# Side-chain swaps in a nanobody against signal peptidase I

The target is signal peptidase I from Acidobacteriota, possibly a single domain of it.

Target sequence: MAKAIKKAGWLETVFLLAGYLERYQIEGDSMTPTLQPGDEVVIDPRGMLNSGDIVVIRHPFKSDVVMVKRIEEIEEDGSLYLLSDNPEGSQDSRTFGAVPIKYLKGKVVAVI

Starting nanobody, numbered sequentially along the chain: EVQLVESGGGLVQPGGSLRLSCAASGFTKRPYTIAWFRQAPGKEREGVSGIRSDGSYTYYADSVKGRFTISSDNAKNTVYLQMNSLRPEDTAVYYCARTGLLLGPWGDPDLYSYWGKGTLVTVSS

Structure prediction before any mutation:
Amino acid sequence: MAKAIKKAGWLETVFLLAGYLERYQIEGDSMTPTLQPGDEVVIDPRGMLNSGDIVVIRHPFKSDVVMVKRIEEIEEDGSLYLLSDNPEGSQDSRTFGAVPIKYLKGKVVAVI
Amino acid sequence: EVQLVESGGGLVQPGGSLRLSCAASGFTKRPYTIAWFRQAPGKEREGVSGIRSDGSYTYYADSVKGRFTISSDNAKNTVYLQMNSLRPEDTAVYYCARTGLLLGPWGDPDLYSYWGKGTLVTVSS
Repeated sequence: MAKAIKKAGWLETVFLLAGYLERYQIEGDSMTPTLQPGDEVVIDPRGMLNSGDIVVIRHPFKSDVVMVKRIEEIEEDGSLYLLSDNPEGSQDSRTFGAVPIKYLKGKVVAVI
Repeated sequence: EVQLVESGGGLVQPGGSLRLSCAASGFTKRPYTIAWFRQAPGKEREGVSGIRSDGSYTYYADSVKGRFTISSDNAKNTVYLQMNSLRPEDTAVYYCARTGLLLGPWGDPDLYSYWGKGTLVTVSS
């Protein structure tokens, strides 16, 4: 069960105002039930990545497409093997393979 | 750590043949794509041929179809590019590259994470 994204608190609010964190609105259903379309999250563009983290990441070959996925594994070159939480969800690394890190926008650190 | 080492480049006359090798080191538990790219002076790096590590697909640029053959020897962790009927326009530095991506435009260099240092192929009289 992929759960336990913390609610944004005063620290996240300060860091958002200072520009160290960013807001992102979830647009797809790939992370249901963990995240729903319309949920607003706080992302850290520079956060250390671990397996189990949720990331916002650009699609490597579909322009203007942004994905939200869970890191299953970080490959030796830093590429991310990504899975959807939604069993009915969109394609993930089981189909398209590991995504190079340069497409990362940030890791989800809180829900607003 | 994955490292890619190319070999087999050299000088050959038009109509001749060369076989390039790309020796890979490092462990990998998932399928990946290895591709050959080439870059002639003053030109952008372009995809030549690619192969999936699980043997499921091979890819060729139109300009080399029927002349070049990509293959692999998984026991040696080596990918080969057999280049026949070489032409002067095949002159370039040839690079071996690897990506974990399994879909997308295989010939786009931006999709590849690991790169070899390249081996020069010169086709001239």

All structures and outcomes here are computed, with binding judged from predicted complexes rather than measured.

## Lysine in place of Arg30, tyrosine in place of Gly104

When Lys30 and Tyr104 enter the binder, the predicted complex is far weaker than that of the baseline, the best design so far. Arg30, in CDR1, forms salt bridges with the target's Glu73 and Glu75 and lies against its Tyr81, while Gly104, in CDR3, only grazes the target's Phe61. The variant cannot be placed reliably, and either swap could be responsible. Both are dropped.

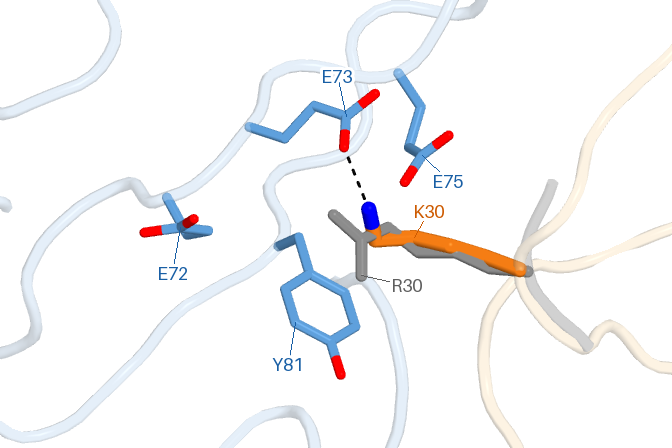
Lysine in place of Arg30 near the target's Glu73, Glu75 and Tyr81, with the old side chain gray, the new one orange and target residues blue. Here and below, any dashes link polar atoms that lie close in one sampled model; the description keeps to bonds found in a majority of the models.

## Leucine in place of Gly100

The Leu100 variant is predicted to leave the binder about as able to bind as before. This CDR3 position keeps its backbone hydrogen bond to the target's Ala98, and the new side chain rests against that residue and Glu75. There is evidently room for leucine, but with no clear gain the baseline stands.

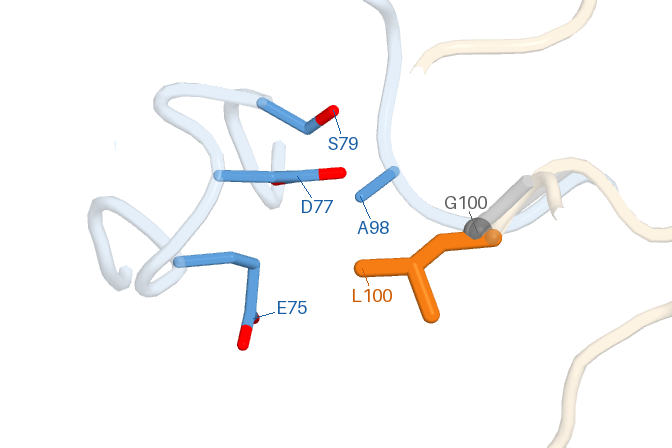
Leucine in place of Gly100, with the target's Glu75, Asp77 and Ala98.

## Glutamate in place of Leu103

The predicted affinity conferred by Glu103 exceeds that of the baseline. Both side chains at this CDR3 position touch the target's Phe61, Thr95 and Phe96, so the contacts do not explain the gain. Glutamate's methylene groups may preserve the packing while its charged tip faces water. This variant becomes the baseline.

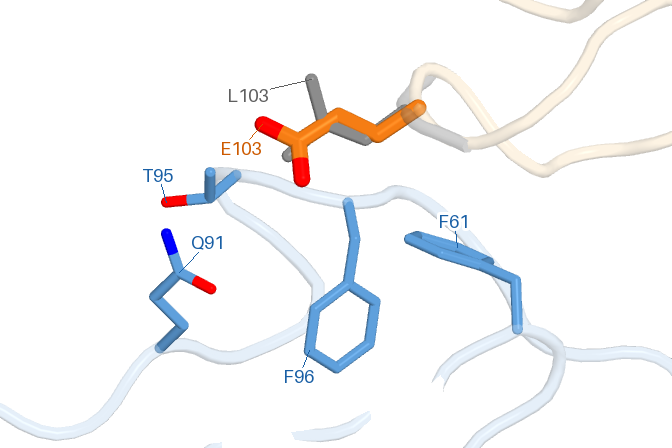
Glutamate in place of Leu103, with the target's Phe61, Thr95 and Phe96.

## Threonine in place of Leu101, phenylalanine in place of Leu102

With Thr101 and Phe102 in CDR3, the binder is expected to hold the target far more loosely. Leu101 nestles against the target's Pro60, Val99 and Pro100, and Leu102 against its Phe96 and Gly97. Their backbones hydrogen-bond to its Ala98 and Phe96, respectively. No dependable complex emerges for the variant. Threonine may be too short and polar for this greasy patch, though its effect is not isolated. The baseline stays.

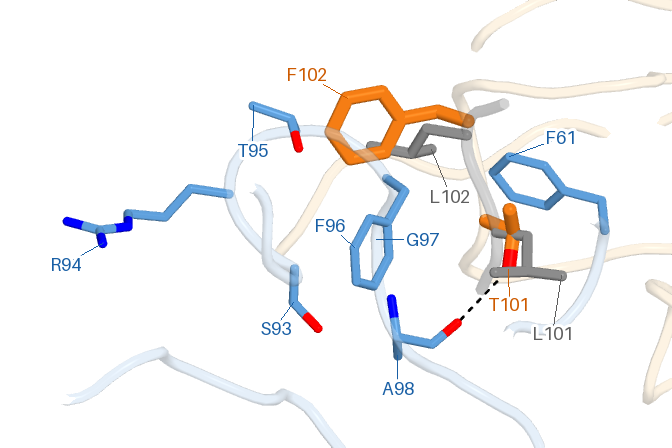
Threonine and phenylalanine in place of Leu101 and Leu102, near the target's Phe61, Phe96, Gly97 and Ala98.

## Valine in place of Leu101, glutamine in place of Ser113

Owing to Val101 and Gln113 together, the modelled complex weakens sharply, and its arrangement becomes uncertain. Valine stays hydrophobic but lacks leucine's reach. Ser113, later in CDR3, only brushes the target's Asp77, Ser79 and Pro100, where the longer glutamine might not fit. Neither swap is kept.

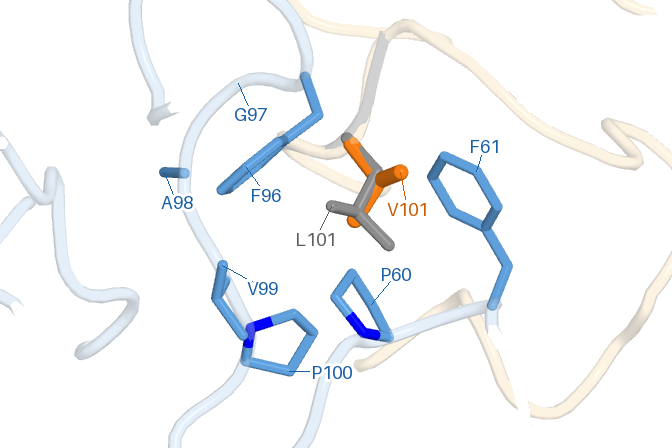
Valine in place of Leu101, with the target's Pro60, Val99 and Pro100.

## Tyrosine in place of Gly100, glutamate in place of Asp110

When Tyr100 and Glu110 are introduced, predicted binding is little different. Tyrosine keeps the backbone bond to the target's Ala98, spreads over its Glu75, Glu76 and Asp77, and hydrogen-bonds to Glu76. Glu110, in CDR3, retains aspartate's hydrogen bonds involving the backbone with the target's Lys102 and Tyr103, and adds a salt bridge to Lys102. The binder's Arg98 also pairs with the target's Glu76. Extra contacts do not always bring a predicted gain in affinity, and the baseline is unchanged.

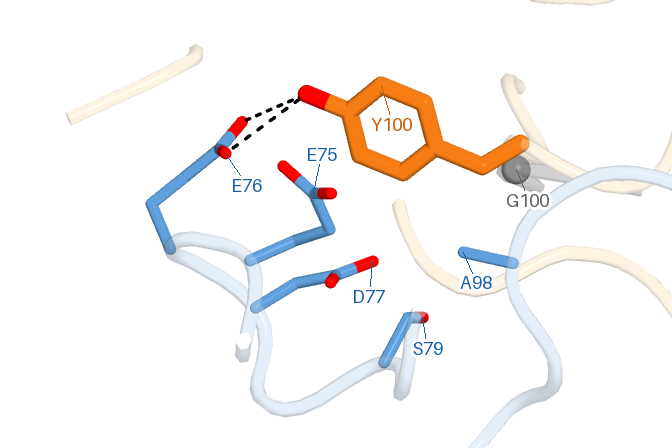
Tyrosine in place of Gly100, with the target's Glu75, Glu76, Asp77 and Ala98.

## Lysine in place of Arg30, arginine in place of Tyr112

The variant with Lys30 and Arg112 is predicted to be much less able to bind, and it has no trustworthy placement. Tyr112, in CDR3, makes no lasting target contact, though it could support the loop. Suspicion falls on the recurring lysine, which may not span two target glutamates as arginine's broad guanidinium group can. Both swaps are discarded.

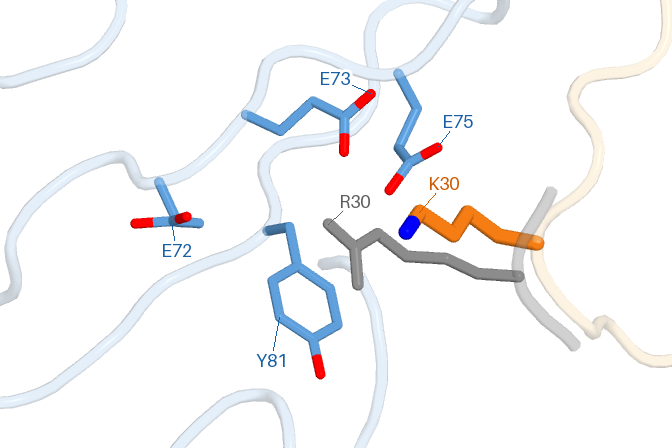
Lysine in place of Arg30, laid onto the earlier design's pose beside the target's Glu73, Glu75 and Tyr81.

## Leucine in place of Gly26, valine in place of Leu101

The predicted affinity conferred by Leu26 and Val101 trails the baseline's by a wide margin. Position 26, in CDR1, stays clear of the target. Val101 keeps the backbone bond to the target's Ala98 and touches its Phe61 and Pro100, but loses Pro60 and Val99. Poorer filling of this patch is a plausible cause, although replacing a glycine could also strain CDR1. The baseline remains.

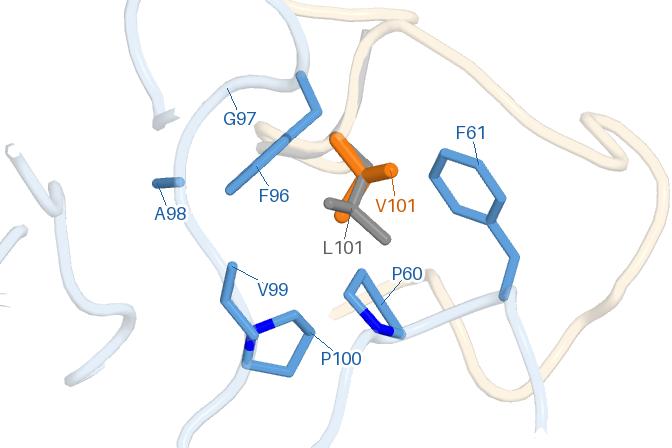
Valine in place of Leu101, with the target's Pro60, Phe61, Val99 and Pro100.

## Leucine in place of Gly100, alanine in place of Ser113

After Leu100 and Ala113 go in, the binder is expected to hold the target more tightly. Leu100 again meets the target's Glu75 and Ala98, and Ala113 settles against its Pro100. The binder's Arg30 and Leu101 gain packing, while its Asp110 loses a hydrogen bond to the target's Lys102 and its Tyr114 leaves the target's Asp77. Leu100 alone was neutral on an earlier baseline, which points to alanine or to the combination. Both swaps are carried forward.

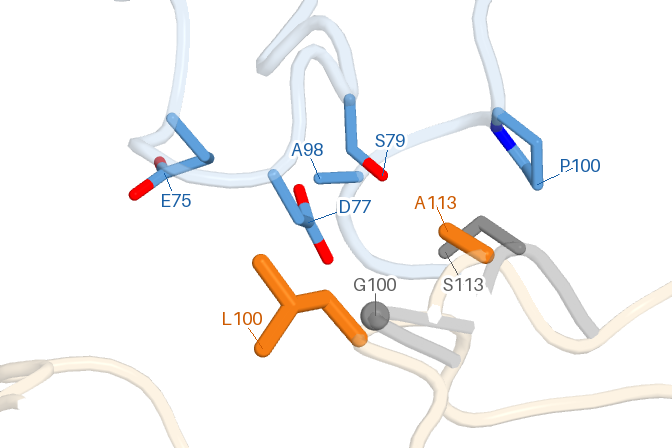
Leucine and alanine in place of Gly100 and Ser113, with the target's Glu75, Ala98 and Pro100.

## Isoleucine in place of Leu100, valine in place of Leu111

Owing to Ile100 and Val111, the predicted complex weakens greatly, and no reliable pose is found. Both side chains branch at the beta carbon, next to the backbone. Such branching at position 100 might disturb the bond to the target's Ala98, while valine might fall short of the target's Pro60 and Phe61, which Leu111 reaches from CDR3. The pair is set aside.

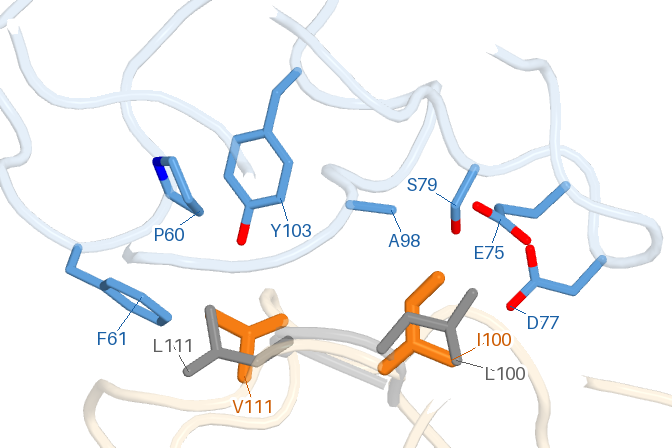
Isoleucine and valine in place of Leu100 and Leu111, with the target's Pro60, Phe61, Glu75 and Ala98.

## Glycine in place of Pro105

When Gly105 is introduced, the modelled complex is much weaker. Proline's ring, in CDR3, sits against the target's Phe61, which glycine scarcely reaches. Other contacts shift, with the binder's Leu111 moving from the target's Pro60 to its Tyr103. This lone swap shows that proline matters, probably both for packing and for stiffening the loop. Pro105 stays.

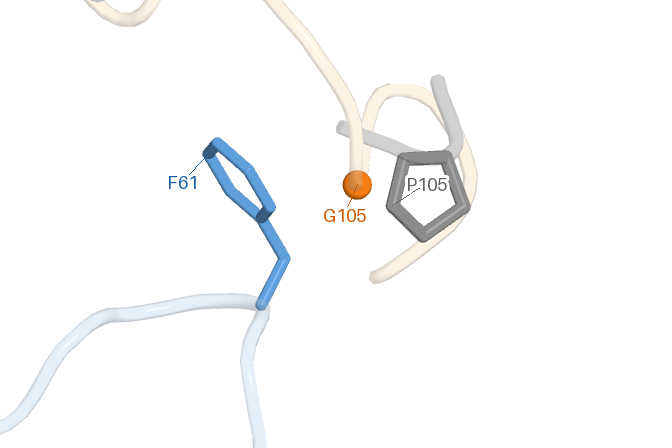
Glycine in place of Pro105, beside the target's Phe61.

## Methionine in place of Leu101, tyrosine in place of Leu102

The variant with Met101 and Tyr102 is predicted to bind about as well as the baseline. Methionine keeps the target's Pro60, Val99 and Pro100, trading Ala98 for Phe61 and Phe96. Tyr102 reproduces leucine's contacts with the target's Phe96 and Gly97, backbone bond included. A long, flexible hydrophobic chain thus seems acceptable at 101, as does a ring at 102. Neither is adopted.

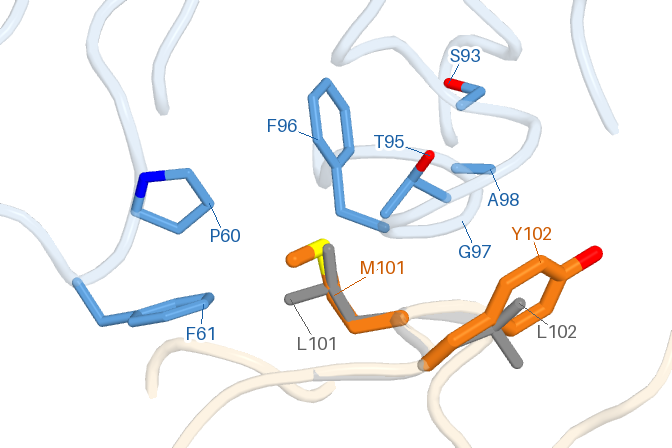
Methionine and tyrosine in place of Leu101 and Leu102, with the target's Pro60, Phe61, Phe96 and Gly97.

## Leucine in place of Phe27, isoleucine in place of Leu101

The computed affinity conferred by Leu27 and Ile101 falls far below the baseline's. Position 27, in CDR1, skims the target's Glu76 with either residue. Ile101 keeps the target's Pro60 and Pro100 and gains Phe61, but gives up Ala98 and Val99. Isoleucine is beta-branched like valine and threonine, so shape may matter as much as greasiness, though the CDR1 swap could contribute. The baseline holds.

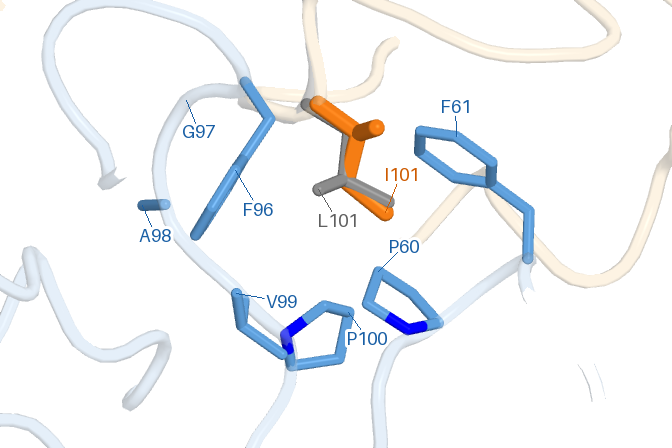
Isoleucine in place of Leu101, with the target's Pro60, Phe61, Ala98, Val99 and Pro100.

## Lysine in place of Arg30, glutamine in place of Leu101

With Lys30 and Gln101, the binder is expected to grip the target far more loosely, and its position is unresolved. Lysine again alters the partner of the target's Glu73 and Glu75, while glutamine brings a polar amide to the nonpolar patch around the target's Pro60 and Val99. Either could be costly, and both are dropped.

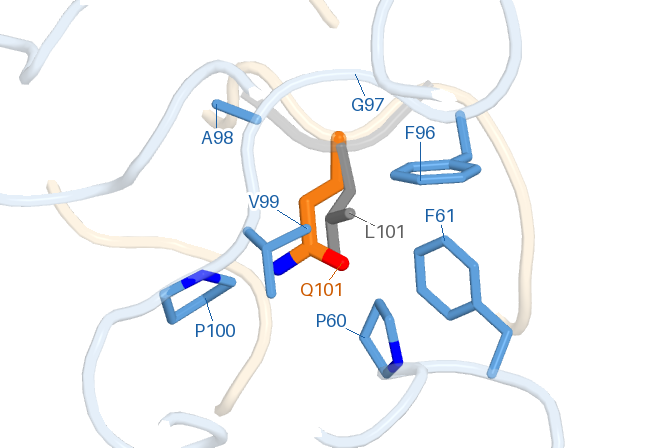
Glutamine in place of Leu101, with the target's Pro60, Val99 and Pro100.

## Isoleucine in place of Thr33, threonine in place of Ala113

Owing to Ile33 and Thr113, the predicted complex strengthens. Position 33, in CDR1, has no sustained target contact before or after. Thr113 keeps the target's Pro100 and adds packing and a hydrogen bond to its Asp77, a fitting role for a side chain with both a methyl and a hydroxyl. The binder's Leu101 shifts from the target's Val99 toward its Phe61 and Phe96 and regains the backbone bond to its Ala98. Threonine offers the more direct explanation, but Ile33 may help indirectly. Both join the baseline.

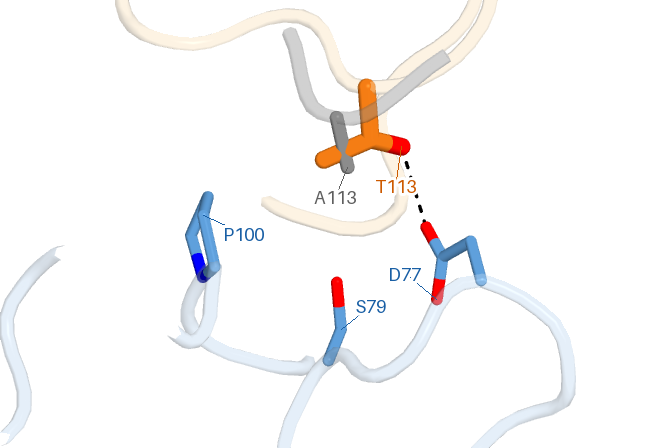
Threonine in place of Ala113, with the target's Asp77, Ser79 and Pro100.

## Isoleucine in place of Leu100, valine in place of Glu103

When Ile100 and Val103 are introduced, the predicted complex is far weaker and has no convincing geometry. This repeats the earlier result with Ile100, adding to the suspicion that beta branching suits the site poorly. Valine, however, also replaces the glutamate that lies against the target's Phe61 and Phe96. Neither swap is retained.

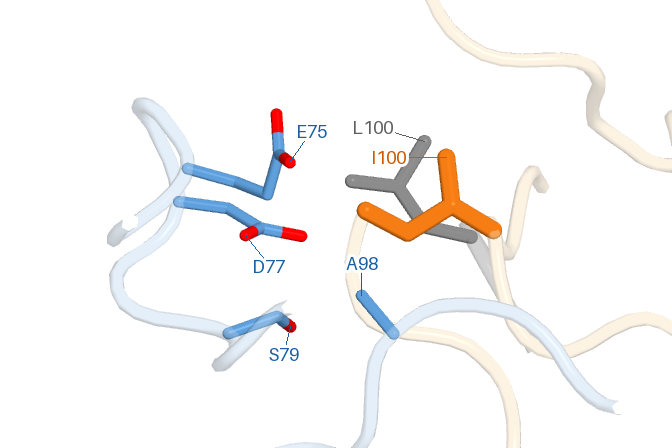
Isoleucine in place of Leu100, with the target's Glu75, Asp77 and Ala98.

## Tyrosine in place of Leu100, phenylalanine in place of Glu103

The variant with Tyr100 and Phe103 is predicted to be much less able to bind. Tyrosine makes the same contacts as when it was tolerated, and Phe103 adds the target's Thr95 to Phe61 and Phe96. Meanwhile, the binder's Arg98 loses a salt bridge to the target's Asp77. That loss, or the removal of Glu103, may outweigh the added packing. The baseline is kept.

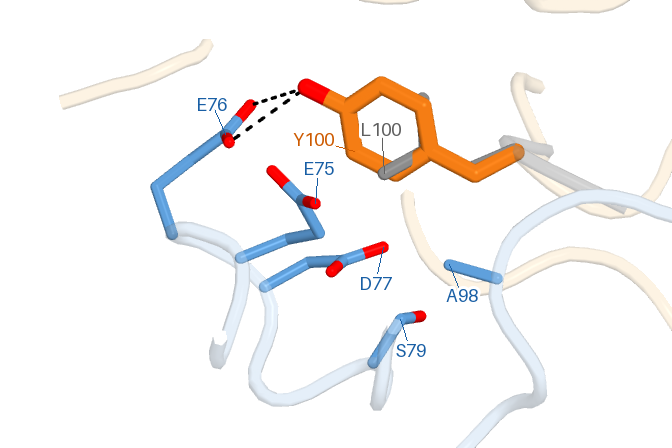
Tyrosine in place of Leu100, with the target's Glu75, Glu76, Asp77 and Ala98.

## Isoleucine in place of Arg98

The predicted affinity conferred by Ile98 trails the baseline's badly. Arg98, at the base of CDR3, pairs with the target's Asp77, whereas isoleucine makes no stable target contact. The binder's Leu101 also slides from the target's Phe61 and Phe96 toward its Val99 and Pro100. Arginine probably both matches the acidic surface and helps seat the loop, and it stays.

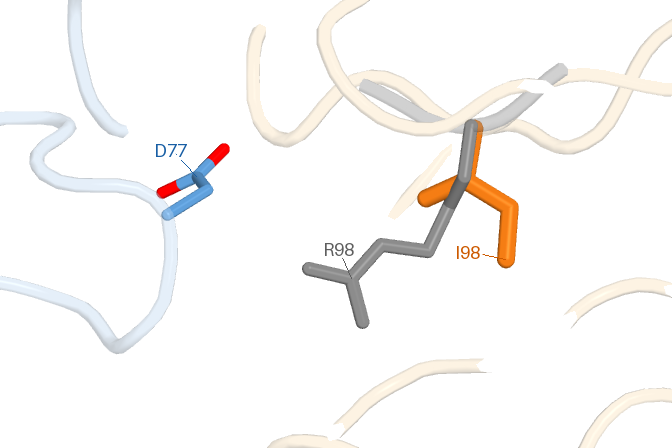
Isoleucine in place of Arg98, near the target's Asp77.

## What this target wants from a binder

The best design carries Ile33, Leu100, Glu103 and Thr113. Its interface is modelled with confidence, and it is predicted to bind far better than the starting nanobody.

Final sequence: EVQLVESGGGLVQPGGSLRLSCAASGFTKRPYIIAWFRQAPGKEREGVSGIRSDGSYTYYADSVKGRFTISSDNAKNTVYLQMNSLRPEDTAVYYCARTLLLEGPWGDPDLYTYWGKGTLVTVSS

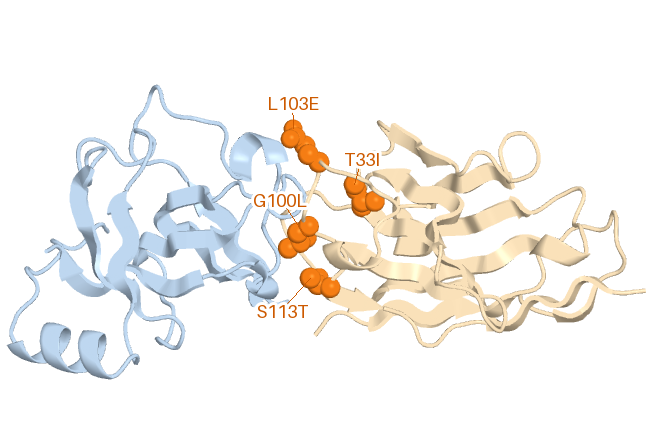
The whole final complex, with the target pale blue, the binder pale orange and side chains that differ from the start as orange spheres.

The predictions favor positive charge facing the target's acidic residues. The binder's Lys29 pairs with Glu73, its Arg30 with Glu73 and Glu75, and its Arg98 with Asp77. At the target's Lys102 the charges reverse, and the binder's Asp110 supplies the partner.

They also favor a CDR3 whose residues 100 to 102 bond, backbone to backbone, with the target's Phe96 and Ala98. Leucine serves at all three binder positions, and methionine at 101 with tyrosine at 102 is tolerated. The binder's Pro105 and Leu111 cover the target's Phe61 and Pro60. Glutamate is preferred to leucine at binder position 103, and a small side chain, best of all threonine alongside Ile33, suits 113.

The clearest swaps to avoid in the binder are glycine at 105 and isoleucine at 98, each predicted to be very costly alone. Lysine at 30, isoleucine at 100, and beta-branched or polar residues at 101 consistently accompany large predicted losses, though always alongside another swap.